Client: The target is a DUF2313 domain-containing protein from Lactonifactor, possibly just one domain of it: MAITIVQRQKLLQQVERVLHVPGNFTKEILEMALVLDCAMEKEELEDTVIELVKTLKGHGQVFRNVRLNVLWWKADGRVESTVAAMPRLMMSAFYQGFEPVKEKKTLEKLAGYLKMYYARSKLIIVVTNGEYEIRDQDQAKRNGEPFLKRKFLLWRKREVYNYRETLLLE

The starting design is an 86-residue minibinder: QSAEELLDDVRQMLAEERELARRGRFRELRQAKRDLRVLFARNGYGGTSEAQFKRRASRDPNLQEIYDAIKKQYPRNFAEAFRIPQ

Here is the predicted structure of the unmutated complex.
């Protein structure tokens, strides 16, 4: 499952738009959050994240100095956070012990969580296979107001969506 | 992976180690240290002694920066960062 050239270009264009910087980033530390949808199967998640990290690291120097929060999205309104250097996401050991969790969960509660605890992040990427729900469209819109065209990207099935576009998918 | 790319990865991994140690997250710290050893092994430095690495660093500024960063964080046990992982 390899990312196409077109998919890569779209991803990188959206990353640049969200960060408001050219492809050559400066020496500033990038505050970043990576949300991992635990409804995905282990191999699917690992392959998707490795491809994503390779793509980001190959694009710009900004990803050379990242403060990364990895958020394991296991349940509705909850994540388990960990500190991880970006290179560790390239290692199979990082995914050791991961088991898929098929609990139904909602975008609106995730957005509320991210607004509450990760507003400082300059880039938030949610990696998902799309099994989450939007049960309350108005709440999803309210909770995601800070993210409508900035900070937030959904990476679903090798396609990238900003938050506004994400609301339209459901 | 180039030496410049390796330097960037090493800096991030060492910063993570410092943060995990600061938070007292020692099981995660052990895993992060193992992953650093894996990183070096994948780049051809597994089992390298401090003297061997220092000789290579004299010819490559990026390797010299890696040497300095590892020496600062592993001052008495430089070679531990390069021990071949299990």
């Amino acid at each position: 499952m390899a990312i196409t050239i077109v998919q890569r270009q779209k991803l990188l264009q959206q990353v640049e738009r969200v960060l408001h910087v050219p492809g050559n980033f400066t020496k500033e530390i990038l505050e970043m959050a990576l949300v991992l949808d635990c409804a995905m199967e282990k191999e699917e998640l690992e392959d998707t994240v490795i491809e994503l990290v390779k793509t980001l690291k190959g694009h710009g120097q900004v990803f050379r100095n990242v403060r990364l929060n990895v958020l394991w999205w296991k349940a509705d309104g909850r994540v388990e956070s960990t500190v991880a250097a970006m290179p560790r996401l390239m290692m199979s050991a990082f995914y050791q012990g991961f088991e898929p969790v098929k609990e139904k969960k909602t975008l609106e509660k995730l957005a509320g969580y991210l607004k509450m605890y990760y507003a400082r992040s300059k880039l938030i990427i949610v990696v998902t296979n799309g099994e989450y729900e939007i049960r309350d469209q108005d709440q999803a819109k309210r909770n995601g107001e800070p993210f409508l065209k900035r900070k937030f990207l959904l990476w679903r099935k090798r396609e990238v969506y900003n938050y506004r576009e994400t609301l339209l998918l459901e | 992976q180039s030496a410049e790319e390796l330097l960037d990865d090493v800096r991030q991994m060492l910063a993570e180690e410092r943060e995990l140690a600061r938070r007292g997250r020692f099981r995660e710290l052990r895993q992060a240290k193992r992953d650093l050893r894996v990183l070096f092994a994948r780049n051809g430095y597994g089992g390298t002694s401090e003297a061997q690495f220092k000789r290579r660093a004299s010819r490559d500024p990026n390797l010299q920066e890696i040497y300095d960063a590892i020496k600062k964080q592993y001052p008495r046990n430089f070679a531990e960062a390069f021990r071949i992982p299990q």

How does it sit?

Consultant: Every structure, and every gain, loss or tie I describe, is computed rather than measured. The binder uses its first two helices. On helix 1, Glu4 and Asp8 form salt bridges with target Arg64, and Asp9 with target Lys57. Binder Gln12, Met13 and Glu16 lie along target Arg64 and the stretch from Val83 to Arg88. On helix 2, Glu28 hydrogen-bonds to target Thr82, while Ala32 and Asp35 meet target Arg88, the aspartate through a salt bridge.

Client: Take that design as the reference, meaning the best so far. One candidate carries Ala32→Lys, where the binder's alanine rests against target Arg88. What happens?

Consultant: Computed binding goes down sharply, and the candidate has no reliable placement on the target. A long, positive side chain probably crowds and repels that arginine.

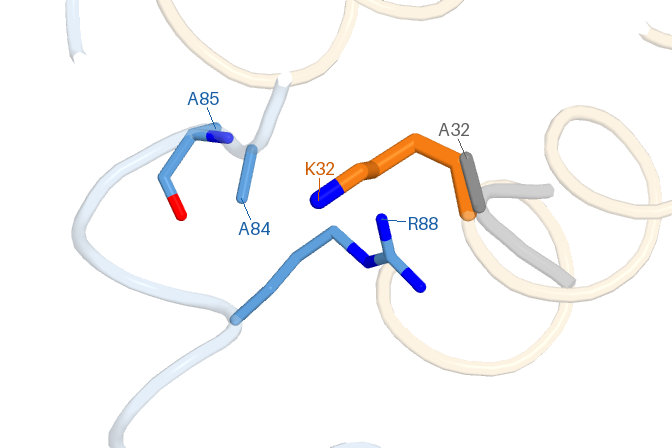
Ala32→Lys, overlaid on the earlier design's pose near target Ala84, Ala85 and Arg88, with the old side chain gray, the new one orange and target residues blue. Throughout, dashed lines are the polar contacts of just the one model drawn; only those that persist from model to model count as bonds in the text.

Client: Binder Gln12 hydrogen-bonds to the backbone of target Arg64 and lies against both that residue and Pro87. What about Gln12→His?

Consultant: The modelled interaction gets weaker. Histidine keeps the Arg64 contacts but loses Pro87. Its rigid ring may fit this spot less well than a flexible amide.

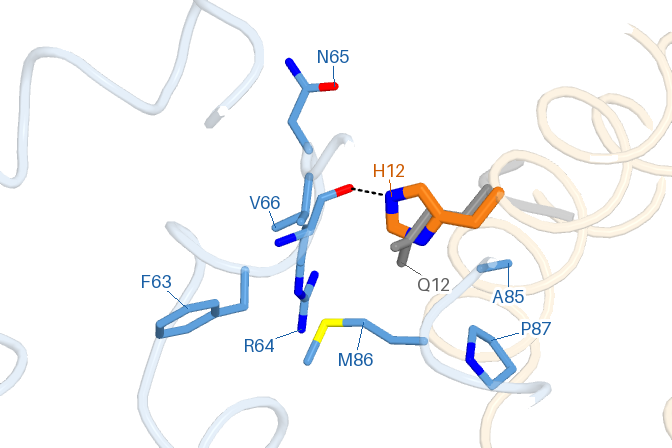
Gln12→His beside target Phe63 to Val66 and Ala85 to Pro87.

Client: And Glu4→Arg, at the helix 1 residue that forms a salt bridge with target Arg64?

Consultant: Computed binding stays about level, although the bridge gives way to neighbouring positive charges. That pairing seems to matter little, perhaps because the helix end is exposed and binder Asp8 also engages Arg64.

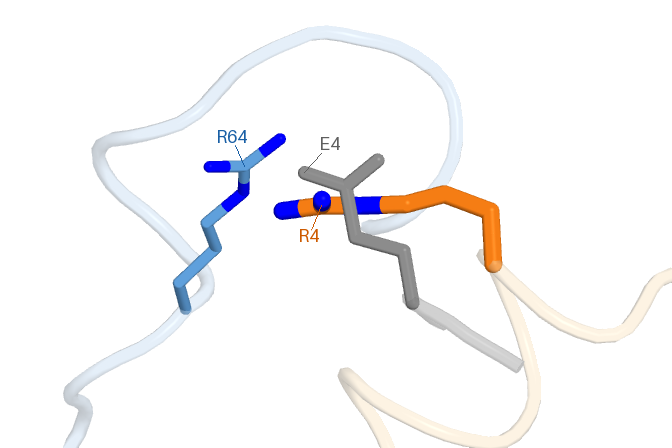
Glu4→Arg with target Arg64.

Client: Gln52, on binder helix 3, has no lasting contact with the target. What does Gln52→Glu do?

Consultant: The modelled interaction is essentially unchanged. Glutamate makes no lasting contact either, so its charge presumably has nothing to work on.

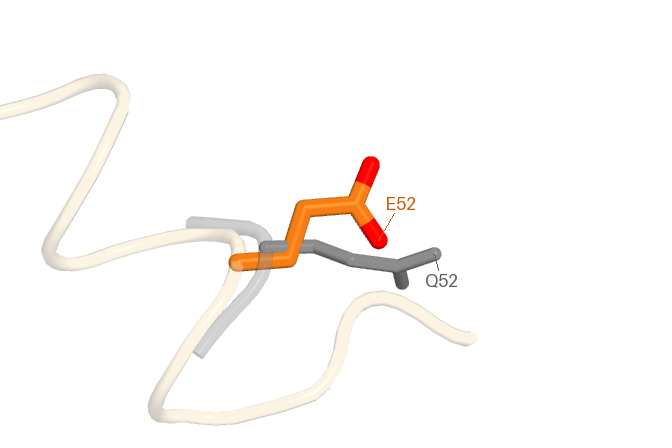
Gln52→Glu, with no target residue near enough to draw.

Client: How about Gln12→Asn, replacing the glutamine that meets target Arg64 and Pro87?

Consultant: Computed binding goes up, and this candidate becomes the reference. Asparagine keeps the hydrogen bond to the Arg64 backbone while giving up the packing against both residues. A shorter amide may hold that bond more comfortably, but the contacts alone don't explain the gain.

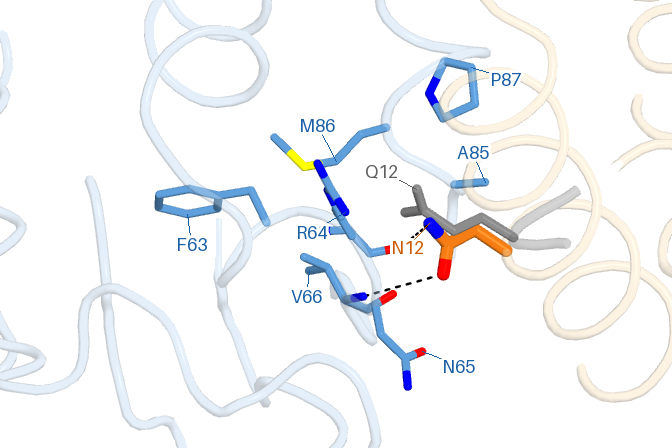
Gln12→Asn among target Phe63 to Val66 and Ala85 to Pro87.

Client: Leu39, on binder helix 2, only grazes target Met91. What comes of Leu39→Tyr?

Consultant: The modelled interaction gets stronger, so the tyrosine joins Asn12 in the reference. It lies against target Pro87 and Met91, and its broad ring probably covers those nonpolar side chains better. Elsewhere, binder Leu20 gains contact with target Val83 and binder Arg25 hydrogen-bonds to the backbone of target Ser81, while binder Val38 loses Met91.

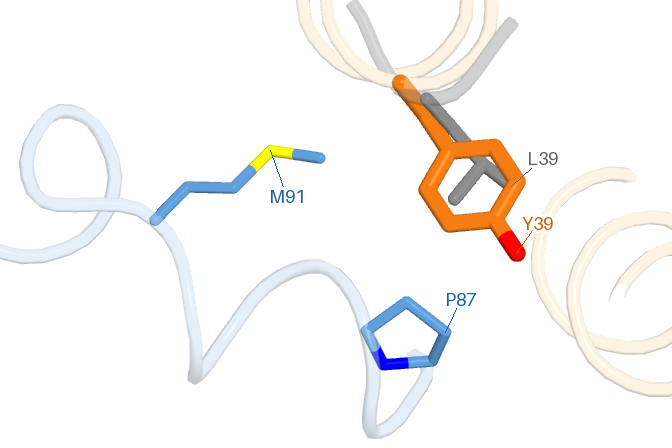
Leu39→Tyr with target Pro87 and Met91.

Client: Binder Asn12 now hydrogen-bonds to the backbone of target Arg64. What if Asn12→Gln restores the original residue?

Consultant: There is no real change in computed binding, and the reference keeps asparagine. Glutamine bonds to the backbones of target Phe63, Arg64 and Met86 and touches Pro87, but binder Tyr39 loses that proline. These changes may cancel, and asparagine's earlier advantage seems to depend on the surrounding sequence.

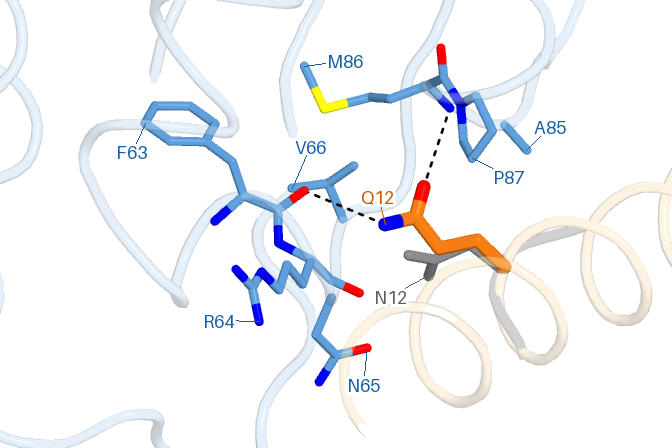
Asn12→Gln near target Phe63 to Val66 and Ala85 to Pro87.

Client: What about Glu28→Thr, where the binder's glutamate hydrogen-bonds to target Thr82?

Consultant: The modelled interaction gets much weaker, with no trustworthy pose. Threonine can hydrogen-bond too, but it is probably too short to reach, and its branched shape is less suited to a helix.

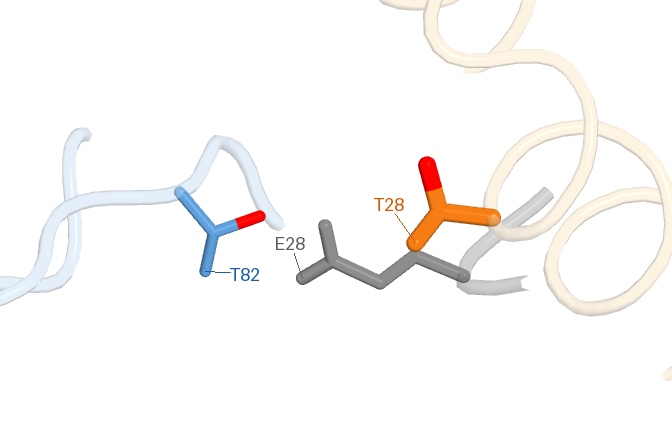
Glu28→Thr with target Thr82.

Client: Ala15, on binder helix 1, makes no consistent target contact. How does Ala15→Arg fare?

Consultant: Up goes computed binding, and Arg15 enters the reference. It lies against target Ile29 and hydrogen-bonds to target Asn65 and the backbone of Val66. Binder Val38 also regains target Met91. The long side chain reaches partners that alanine cannot, which apparently outweighs the like charge of nearby target Arg67.

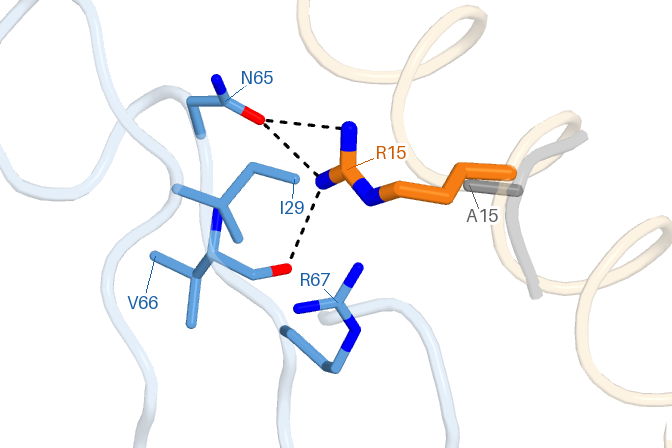
Ala15→Arg with target Ile29, Asn65, Val66 and Arg67.

Client: Leu20, on the same helix, sits against target Val83. What is the result of Leu20→Tyr?

Consultant: A large drop in computed binding. Tyrosine hydrogen-bonds to the Val83 backbone in place of the nonpolar contact. Binder Arg25, Glu28 and Ala32 also lose their respective contacts with target Ser81, Thr82 and Arg88, suggesting that the bulky ring pushes this side of the binder away.

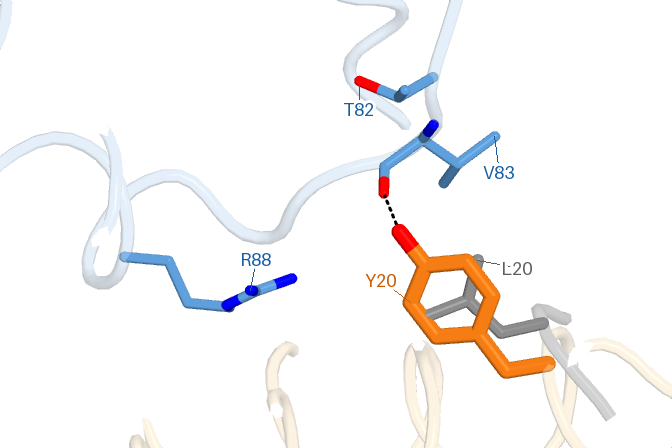
Leu20→Tyr with target Thr82, Val83 and Arg88.

Client: And Tyr39→Lys, at the binder ring that covers target Pro87 and Met91?

Consultant: The modelled interaction gets far weaker, and the binder's position becomes uncertain. A flexible, charged side chain is probably a poor substitute for a ring on this nonpolar patch.

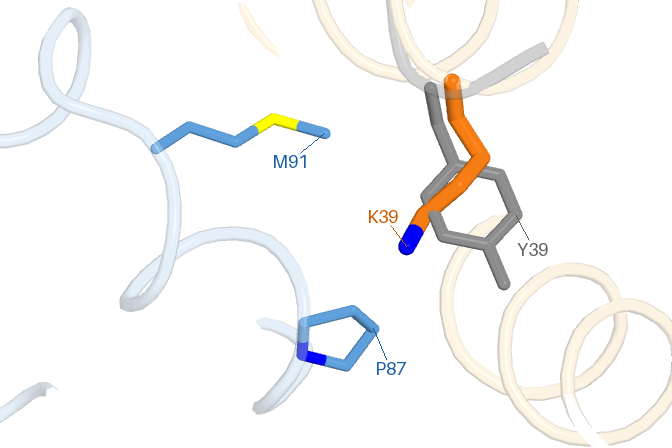
Tyr39→Lys with target Pro87 and Met91.

Client: Binder Glu4 still has its salt bridge to target Arg64. What does Glu4→Gln do?

Consultant: Computed binding holds steady, so the reference stands. Glutamine only brushes Arg64. With both removal and reversal of the charge tolerated, this bridge looks dispensable.

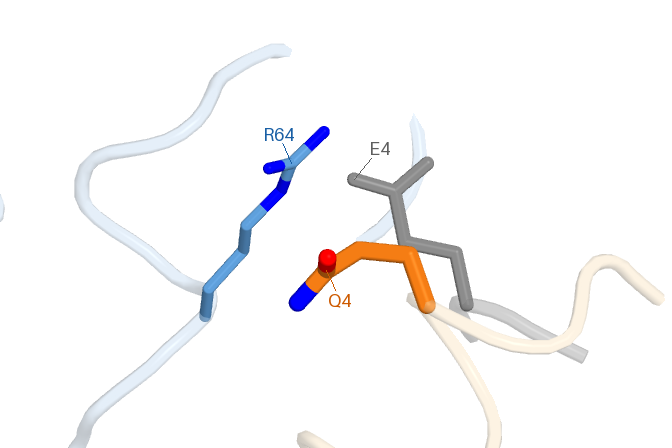
Glu4→Gln with target Arg64.

Client: What happens with Glu28→His, at the binder's hydrogen bond to target Thr82?

Consultant: Here computed binding goes down. Histidine hardly reaches Thr82, and binder Leu20 and Val38 lose target Val83 and Met91, respectively. Together with the threonine result, this suggests that glutamate's reach and hydrogen bonding help seat helix 2.

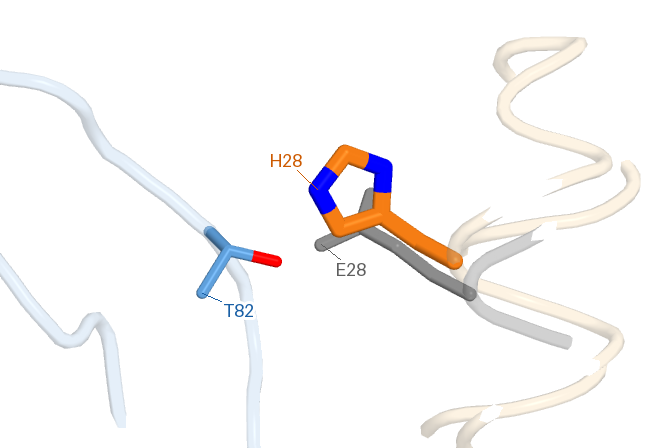
Glu28→His with target Thr82.

Client: How about Ala32→Val, where the binder's alanine meets target Arg88?

Consultant: The modelled interaction gets much weaker. Valine still touches Arg88, but binder Arg15, Leu20 and Val38 lose their packing on target Ile29, Val83 and Met91, respectively. Since both lysine and uncharged valine do badly, lack of room is the likely common cause.

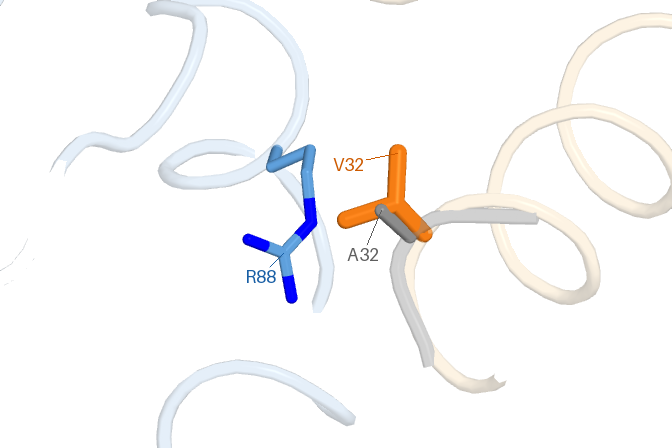
Ala32→Val with target Arg88.

Client: Binder Glu16 lies against target Val83, Ala84, Ala85 and Arg88, with a hydrogen bond to the Ala85 backbone and a salt bridge to Arg88. What about Glu16→Leu?

Consultant: Computed binding goes down steeply. Leucine keeps the packing but can form neither polar bond. Binder Leu20, Arg25 and Glu28 also lose their hold on the target's Ser81 to Val83 strand. The carboxylate probably anchors the region in a way that bulk alone cannot.

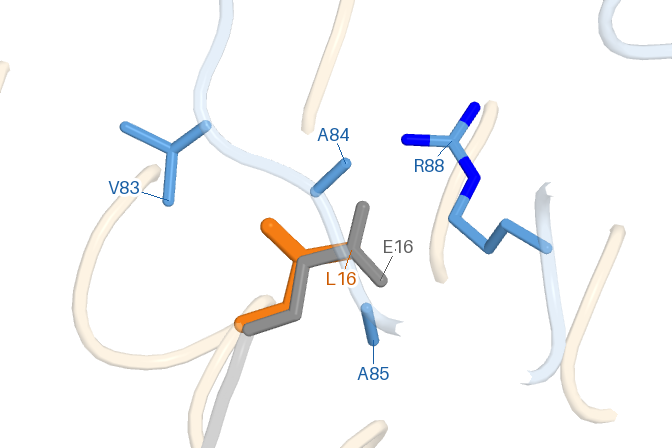
Glu16→Leu with target Val83, Ala84, Ala85 and Arg88.

Client: And Tyr39→Arg, replacing the binder ring on target Pro87 and Met91?

Consultant: The modelled interaction gets weaker by a wide margin, and no dependable pose emerges. As with lysine, positive charge seems ill suited to this nonpolar patch, possibly more so with target Arg88 in the vicinity.

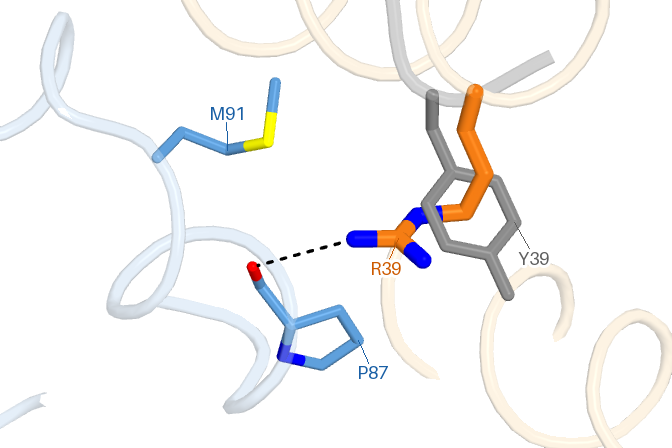
Tyr39→Arg with target Pro87 and Met91.

Client: Which design comes out best overall?

Consultant: The reference carrying the mutations Gln12→Asn, Leu39→Tyr and Ala15→Arg. Its computed binding is far above that of the start, and its interface is predicted with confidence. Its sequence is: QSAEELLDDVRNMLREERELARRGRFRELRQAKRDLRVYFARNGYGGTSEAQFKRRASRDPNLQEIYDAIKKQYPRNFAEAFRIPQ

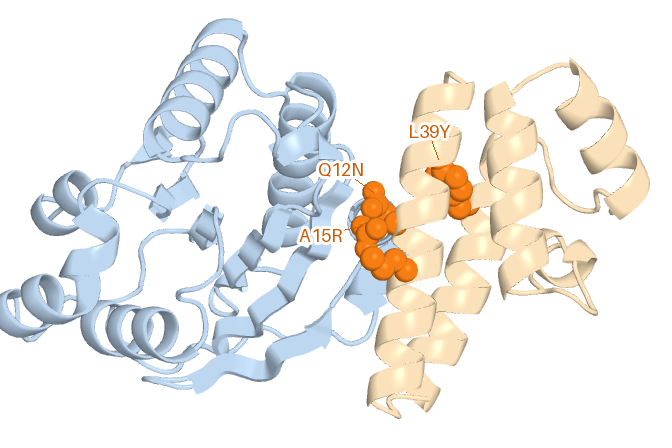
The whole final complex, with the target pale blue, the binder pale orange and the side chains that differ from the start as orange spheres.

Client: So what does this target want from a binder?

Consultant: The predictions favor a close fit along the target's Ser81 to Met91 stretch. On the binder, that means glutamate at 16 for target Arg88 and the Ala85 backbone, glutamate at 28 for Thr82, a small alanine at 32 against Arg88, leucine at 20 on Val83, and tyrosine at 39 over Pro87 and Met91.

Beside that stretch, they favor an amide at binder position 12 for the target's Arg64 backbone, and arginine at 15 reaching Ile29, Asn65 and Val66. Binder Asp8, Asp9, Met13 and Asp35 also contact the target, but no candidate tests their importance. Positions 4 and 52 tolerate the changes tried.

They argue against extra bulk at binder positions 20 and 32, positive charge at 39, histidine at 12, and giving up the glutamate at 16 or 28.